Mutating a minibinder against an Alicyclobacillaceae DUF86 protein

The target is a DUF86 domain-containing protein from Alicyclobacillaceae.

Target sequence: MFITDQHRTQIRRFLEVMEGQSQILCTIKEHTPDEFQTQPVLQAAAERALHIALECLTDIGNIIIDALVMRDAASYEDIFLILTEEGVFEKEFAEHFVKAVRFRKTLVHDYLDLTHEHVFRVVQEHAEDFATVKTSIAKYVQLT

Starting binder sequence: SKLERPQAMNRSEKRRELRAINRRFAKNDRKYAAFLADVQRRGGDTPEGKAEIAEGRRAYLAIHGRIAQDLVILLNA

All structures and outcomes here come from computation, and none has been measured in the laboratory.

1. The first mutant combines R24F, K31R and I67L. On binder helix 2, Arg24 hydrogen-bonds to the backbone of target Val69 and lies against Val69 and Met70, while Lys31 meets target Val69 and forms a salt bridge with Asp66. Ile67, on binder helix 3, grazes target Val69. The set is predicted to be very harmful, and the starting design remains the running best. The mutant cannot be placed reliably on the target. A phenyl ring cannot donate arginine's hydrogen bond, which is a plausible cause, though the other mutations may contribute.

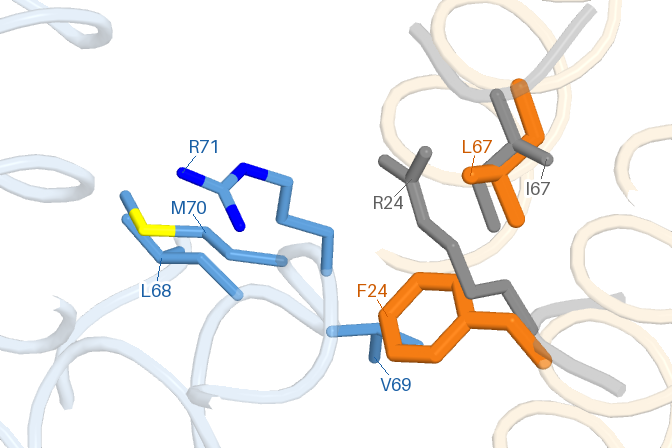
R24F and I67L, overlaid on the earlier pose near target Leu68, Val69, Met70 and Arg71, with old side chains gray, new ones orange and target residues blue. The close-ups each come from a single predicted structure, whose polar contacts are dashed; the discussion ignores those that don't recur across predictions.

2. Next come N28L and Y32F, both on binder helix 2. Asn28 touches target Val69, and Tyr32 has no steady partner. Predicted affinity rises, and this mutant becomes the running best. Leu28 keeps the contact with target Val69, and both new side chains reach target Phe2. Removing an amide and a hydroxyl probably suits this nonpolar patch, although the two effects cannot be separated.

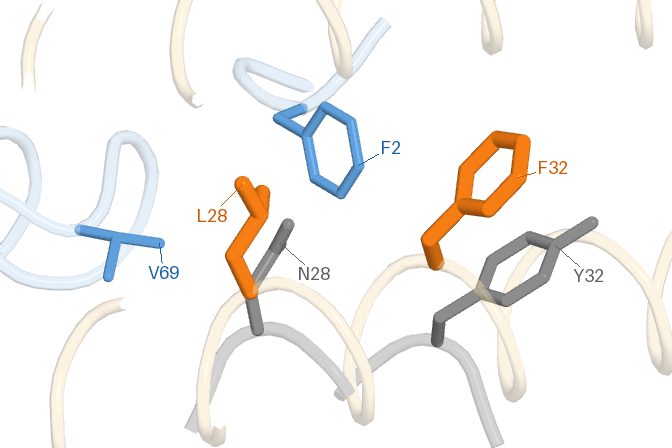
N28L and Y32F with target Phe2 and Val69.

3. R24E reverses the charge of binder Arg24, which now touches target Arg71 as well as Val69 and Met70. This is expected to hurt badly and is dropped. No dependable bound arrangement emerges. Glutamate is shorter than arginine and cannot donate a hydrogen bond to the backbone of target Val69, so it likely removes an anchor.

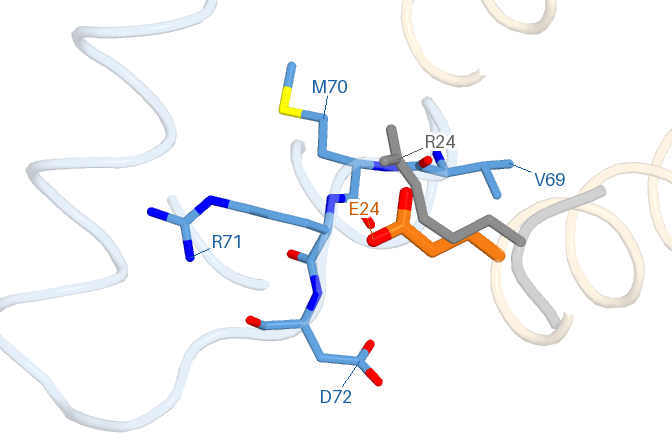
R24E, overlaid on the earlier pose, with target Val69, Met70, Arg71 and Asp72.

4. F35L, A59S and I63A are made together. In the running best, binder Phe35 and Ala59 rest against target Met1, and Ile63 on helix 3 sits among target Phe2, Leu68 and Val69. Predicted affinity falls steeply, and none of the mutations is kept. The binding mode becomes uncertain. Shrinking two hydrophobic side chains and making another polar probably strips away too much nonpolar packing.

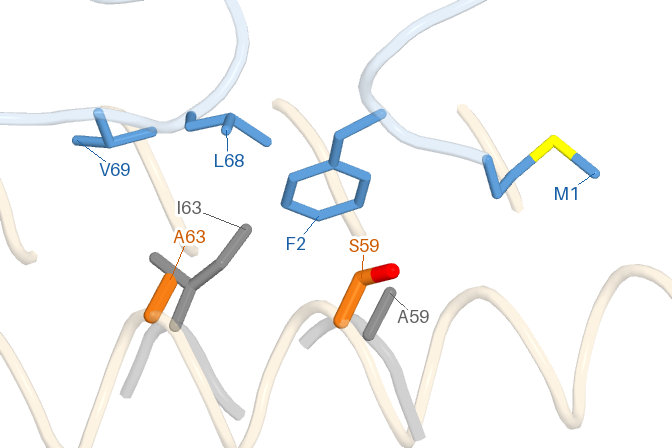
I63A and A59S with target Met1, Phe2, Leu68 and Val69.

5. This mutant carries K27N, F35W and Y60M. Binder Lys27 pairs with target Asp66 and touches Val69, while binder Phe35 meets target Met1 and binder Tyr60 skims target Phe2. The combination is predicted to be harmful and is set aside. Trp35 still meets target Met1 and Met60 settles against target Phe2, but Asn27 retains only the contact with target Val69. The lost salt bridge is the likeliest cost, since a short, neutral amide cannot replace lysine's charge.

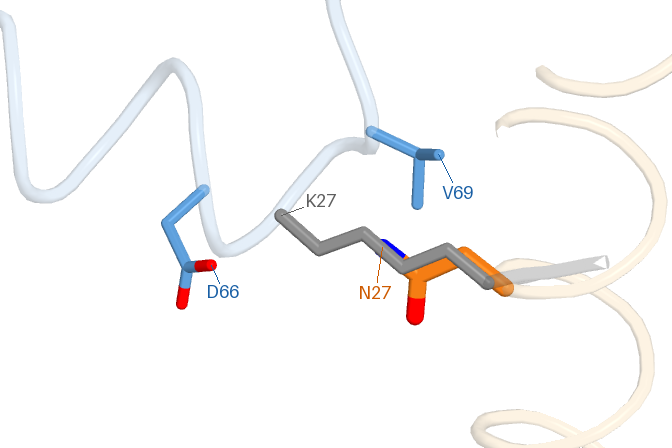
K27N with target Asp66 and Val69.

6. N22F, E55R and V72E change binder residues with little hold on the target. Glu55 on helix 3 brushes target Met1, while Asn22 on helix 2 and Val72 on helix 3 make no lasting contact. Together they are expected to help, and all three enter the running best. Arg55 now lies against target Met1, whereas Phe22 and Glu72 stay out of the interface. Arginine's longer reach may contribute, but the gain cannot be assigned to one mutation.

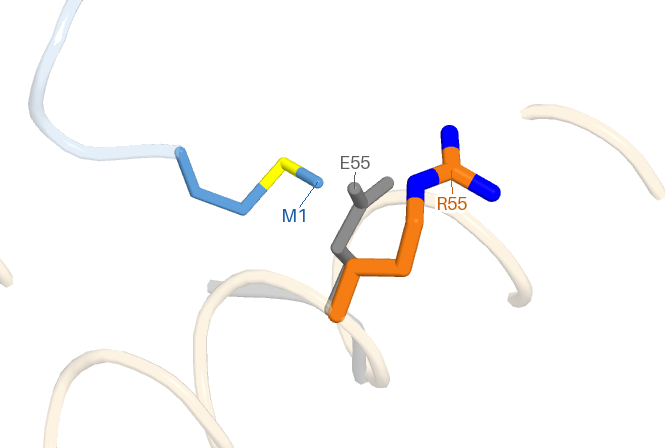
E55R with target Met1.

7. R23K and I67V are both conservative. Binder Arg23, on helix 2, has no regular target partner, and Ile67 only just reaches target Val69. The pair is predicted to be harmless but brings no gain, so the running best stands. Lys23 is likewise unengaged and Val67 keeps the glancing contact, suggesting that little depends on either difference.

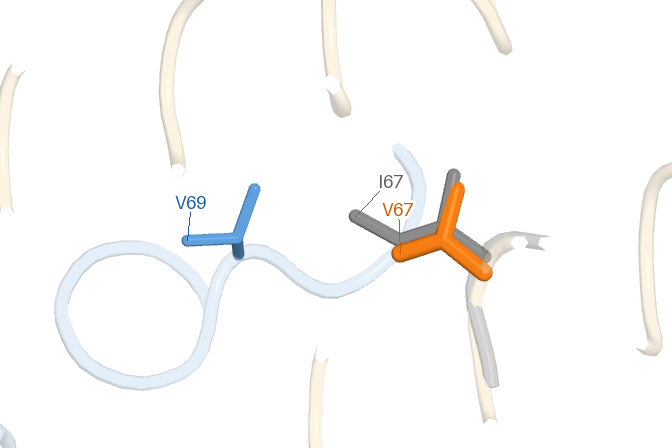
I67V with target Val69.

8. A59K puts a long, charged side chain on binder helix 3, where Ala59 now sits against target Phe2. Predicted affinity falls, and alanine stays. Lys59 still contacts that ring, so a lost partner does not explain the result. Lysine's bulk and charge may simply be awkward beside a hydrophobic surface.

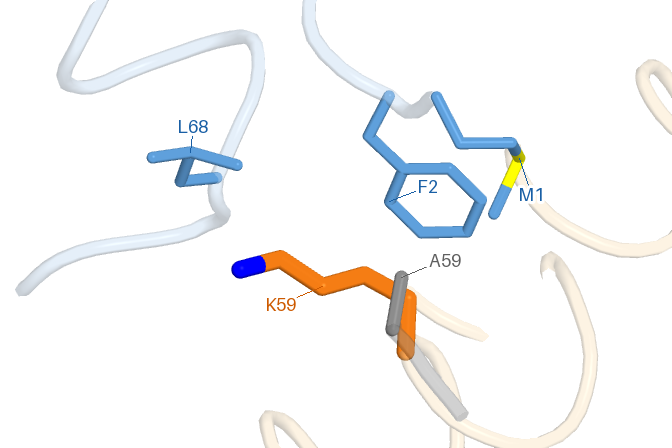
A59K with target Met1, Phe2 and Leu68.

9. I63V trims one carbon from binder Ile63, which touches target Phe2, Leu68 and Val69. The mutation is expected to hurt and is not carried forward. Val63 holds on to target Leu68 and Val69 but no longer reaches Phe2. Isoleucine's full length seems necessary to span the patch, which also fits the result for the mutant containing I63A.

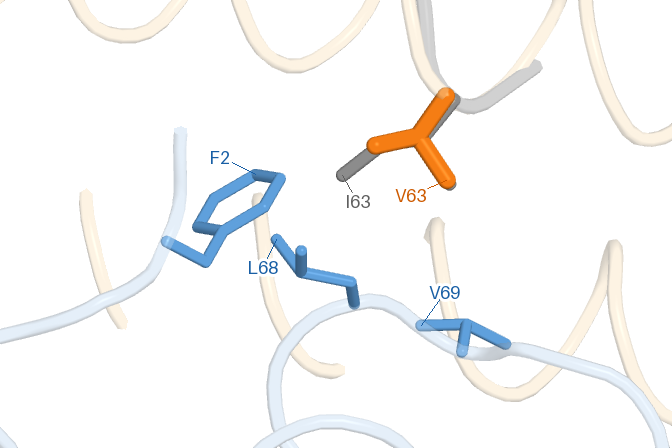
I63V with target Phe2, Leu68 and Val69.

10. R24E returns, this time with A59S. Binder Arg24 bonds to the backbone of target Val69 and runs along that loop, and binder Ala59 touches target Phe2. The pair is predicted to be very harmful and is discarded. There is no trustworthy complex to inspect. R24E did similar damage alone, so this says little about serine at position 59.

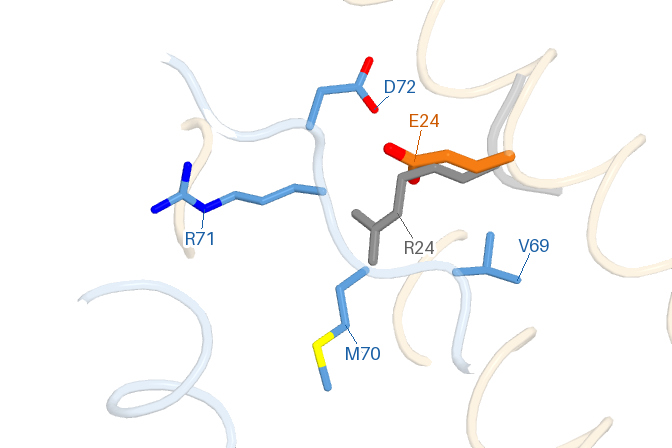
R24E with target Val69, Met70, Arg71 and Asp72.

11. R23M, K31R and R66P come next. Binder Arg23 has no steady contact, Lys31 touches target Phe2 and Val69 while pairing with Asp66, and binder Arg66 forms a salt bridge with target Glu86. Predicted affinity falls sharply, leaving the running best unchanged. Met23 remains unengaged. Arg31 keeps the bridge to target Asp66 and adds a hydrogen bond to its backbone, but gives up the nonpolar contacts. Pro66 loses the bridge to target Glu86 and hardly reaches it. Proline may also distort helix 3, so either of these last two mutations could be costly.

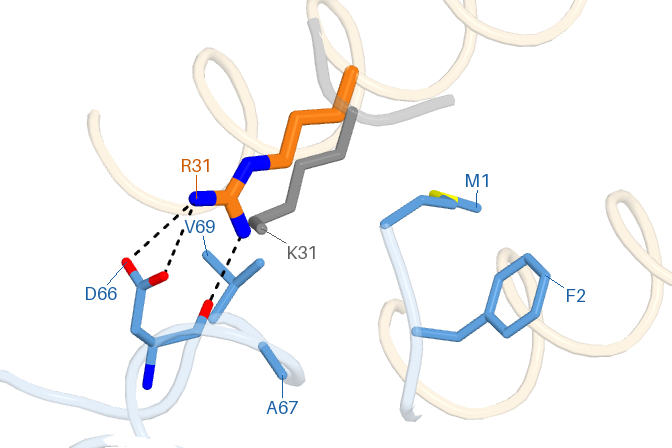
K31R with target Met1, Phe2, Asp66, Ala67 and Val69.

12. R55I replaces binder Arg55, which leans on target Met1, with a branched hydrophobic residue. Predicted affinity is essentially unchanged, and arginine is retained. Ile55 loses target Met1 and makes only faint contact with Phe2. The contact gained at this position in mutant 6 therefore looks dispensable, and may not be why that mutant improved.

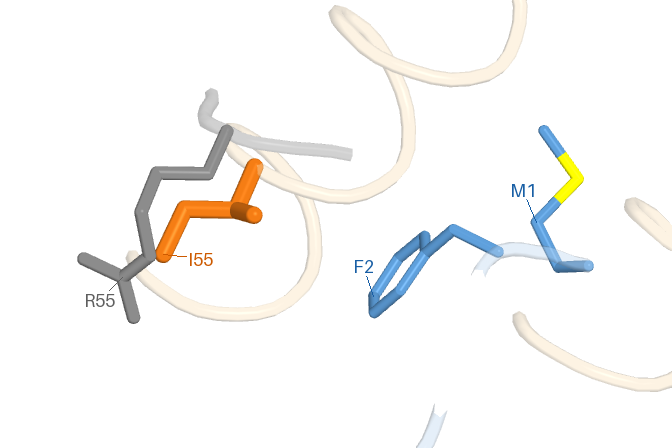
R55I with target Met1 and Phe2.

13. M9L alters Met9, a binder loop residue with no persistent target contact. It is predicted to be harmless, with no advantage, and is not adopted. Leu9 also stays clear of the target. Elsewhere, binder Phe35 picks up target Met1 and binder Arg66 adds packing against target Glu86, apparently to little effect.

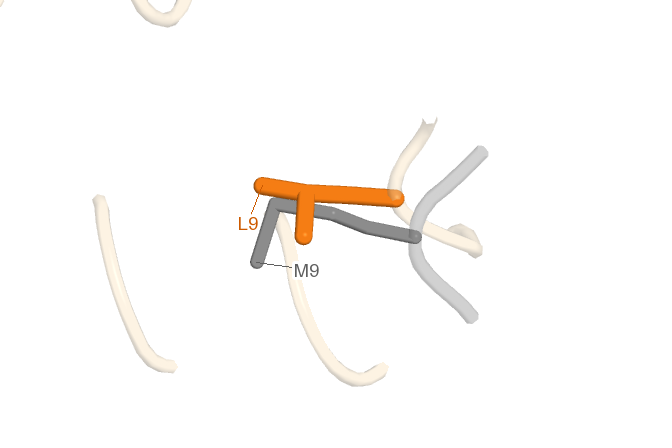
M9L, with no target residue near enough to be drawn.

14. R24L and R66F exchange two binder arginines for hydrophobic residues. Arg24 supplies the hydrogen bond to the backbone of target Val69, and Arg66 the salt bridge to target Glu86. The mutations are expected to hurt greatly, and neither is kept. The mutant finds no well-defined position on the target. Neither replacement can make the original polar interaction, which probably explains the loss.

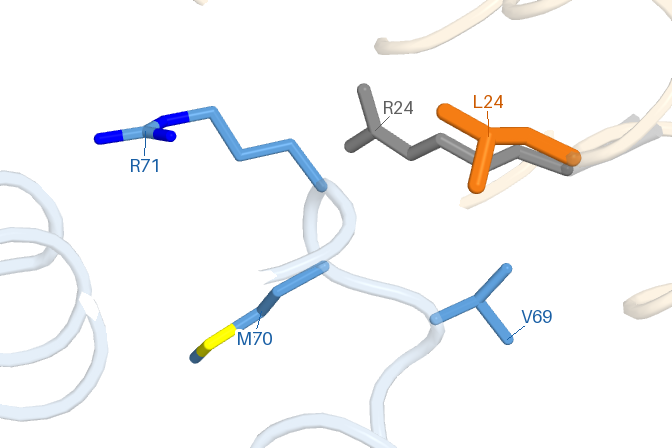
R24L with target Val69, Met70 and Arg71.

15. P6A changes Pro6 in binder helix 1, a residue without a steady target partner. The mutation is predicted to be helpful and joins the running best. Ala6 makes no stable contact itself, but binder Lys2 now lies against target Glu85 and forms a salt bridge with Glu86. Binder Arg5 also approaches target Arg71, a potentially repulsive pairing. Removing proline may let helix 1 form more regularly and present Lys2 to the acidic residues.

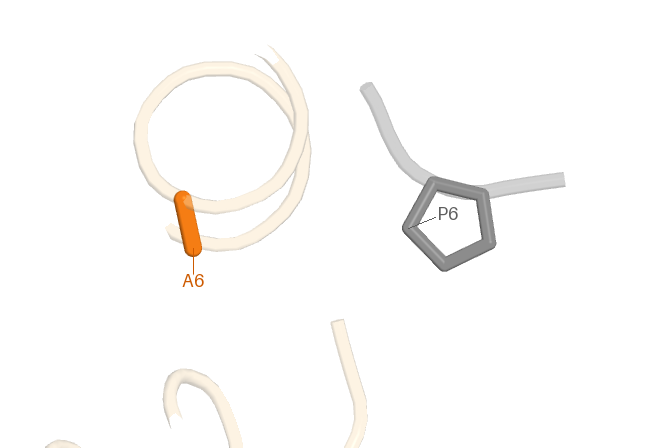
P6A, with the old binder overlaid on the new pose and no target residue near enough to be drawn.

16. K2F is paired with R24L. Binder Lys2 engages target Glu85 and Glu86, while Arg24 lies along target Val69, Met70 and Arg71 and makes its backbone hydrogen bond. Predicted affinity falls a long way, and the running best stands. Phe2 of the binder has no steady contact, and Leu24 touches target Val69 and Arg71 without the hydrogen bond or Met70. Binder Arg66 now bonds to the backbone of target Leu68 and Val69, binder Ile67 loses target Val69, and binder Asp70 is no longer near the like-charged target Glu86. These adjustments apparently cannot make up for the interactions lost at the mutated positions.

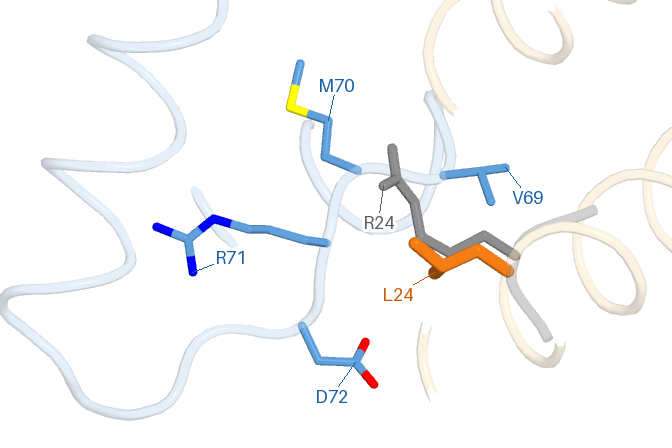
R24L with target Val69, Met70, Arg71 and Asp72.

17. R24K keeps the positive charge of binder Arg24, which touches target Val69, Met70 and Arg71 and hydrogen-bonds to the Val69 backbone. It is predicted to be very harmful and is rejected. Lys24 touches the same residues but lacks the hydrogen bond. Binder Arg66 gains a bond to the backbone of target Leu68, while binder Ile67 loses target Val69. Charge and packing thus seem insufficient, and a need for arginine's guanidinium group at the target backbone fits every replacement tried here.

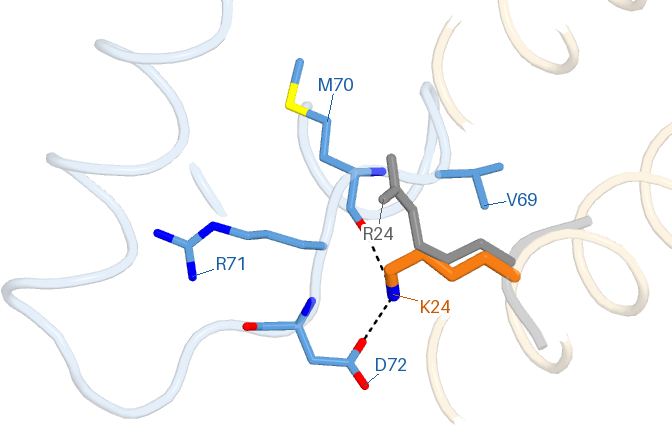
R24K with target Val69, Met70, Arg71 and Asp72.

The best design overall is mutant 15, which carries P6A, N22F, N28L, Y32F, E55R and V72E. Its predicted affinity is far above that of the start, and its interface is modelled with confidence.

Final binder sequence: SKLERAQAMNRSEKRRELRAIFRRFAKLDRKFAAFLADVQRRGGDTPEGKAEIARGRRAYLAIHGRIAQDLEILLNA

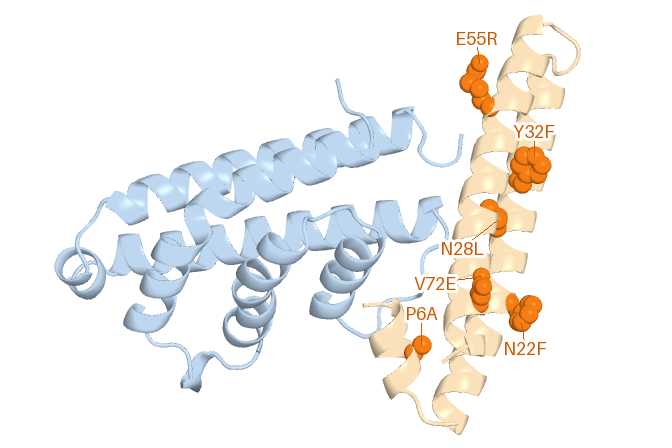
The whole final complex, with the target pale blue, the binder pale orange and side chains that differ from the start as orange spheres.

The predictions favor a binder that covers target Phe2, Leu68 and Val69 with well-fitted nonpolar side chains: leucine at 28 together with phenylalanine at 32, a small alanine at 59, and isoleucine at 63. The clearest preference is for arginine at binder position 24, hydrogen-bonded to the backbone of target Val69. Around this core, positive side chains meet the target's acids, with binder Lys27 and Lys31 at target Asp66 and binder Lys2 at target Glu86, although these lysines were only mutated alongside other residues. Alanine is favored over proline at binder position 6, while positions 9, 23, 55 and 67 tolerate some variation.

The predictions argue against replacing binder Arg24, even with lysine, shortening Ile63, or putting lysine at 59. Less directly, they also disfavor giving up the salt bridges or placing proline within helix 3.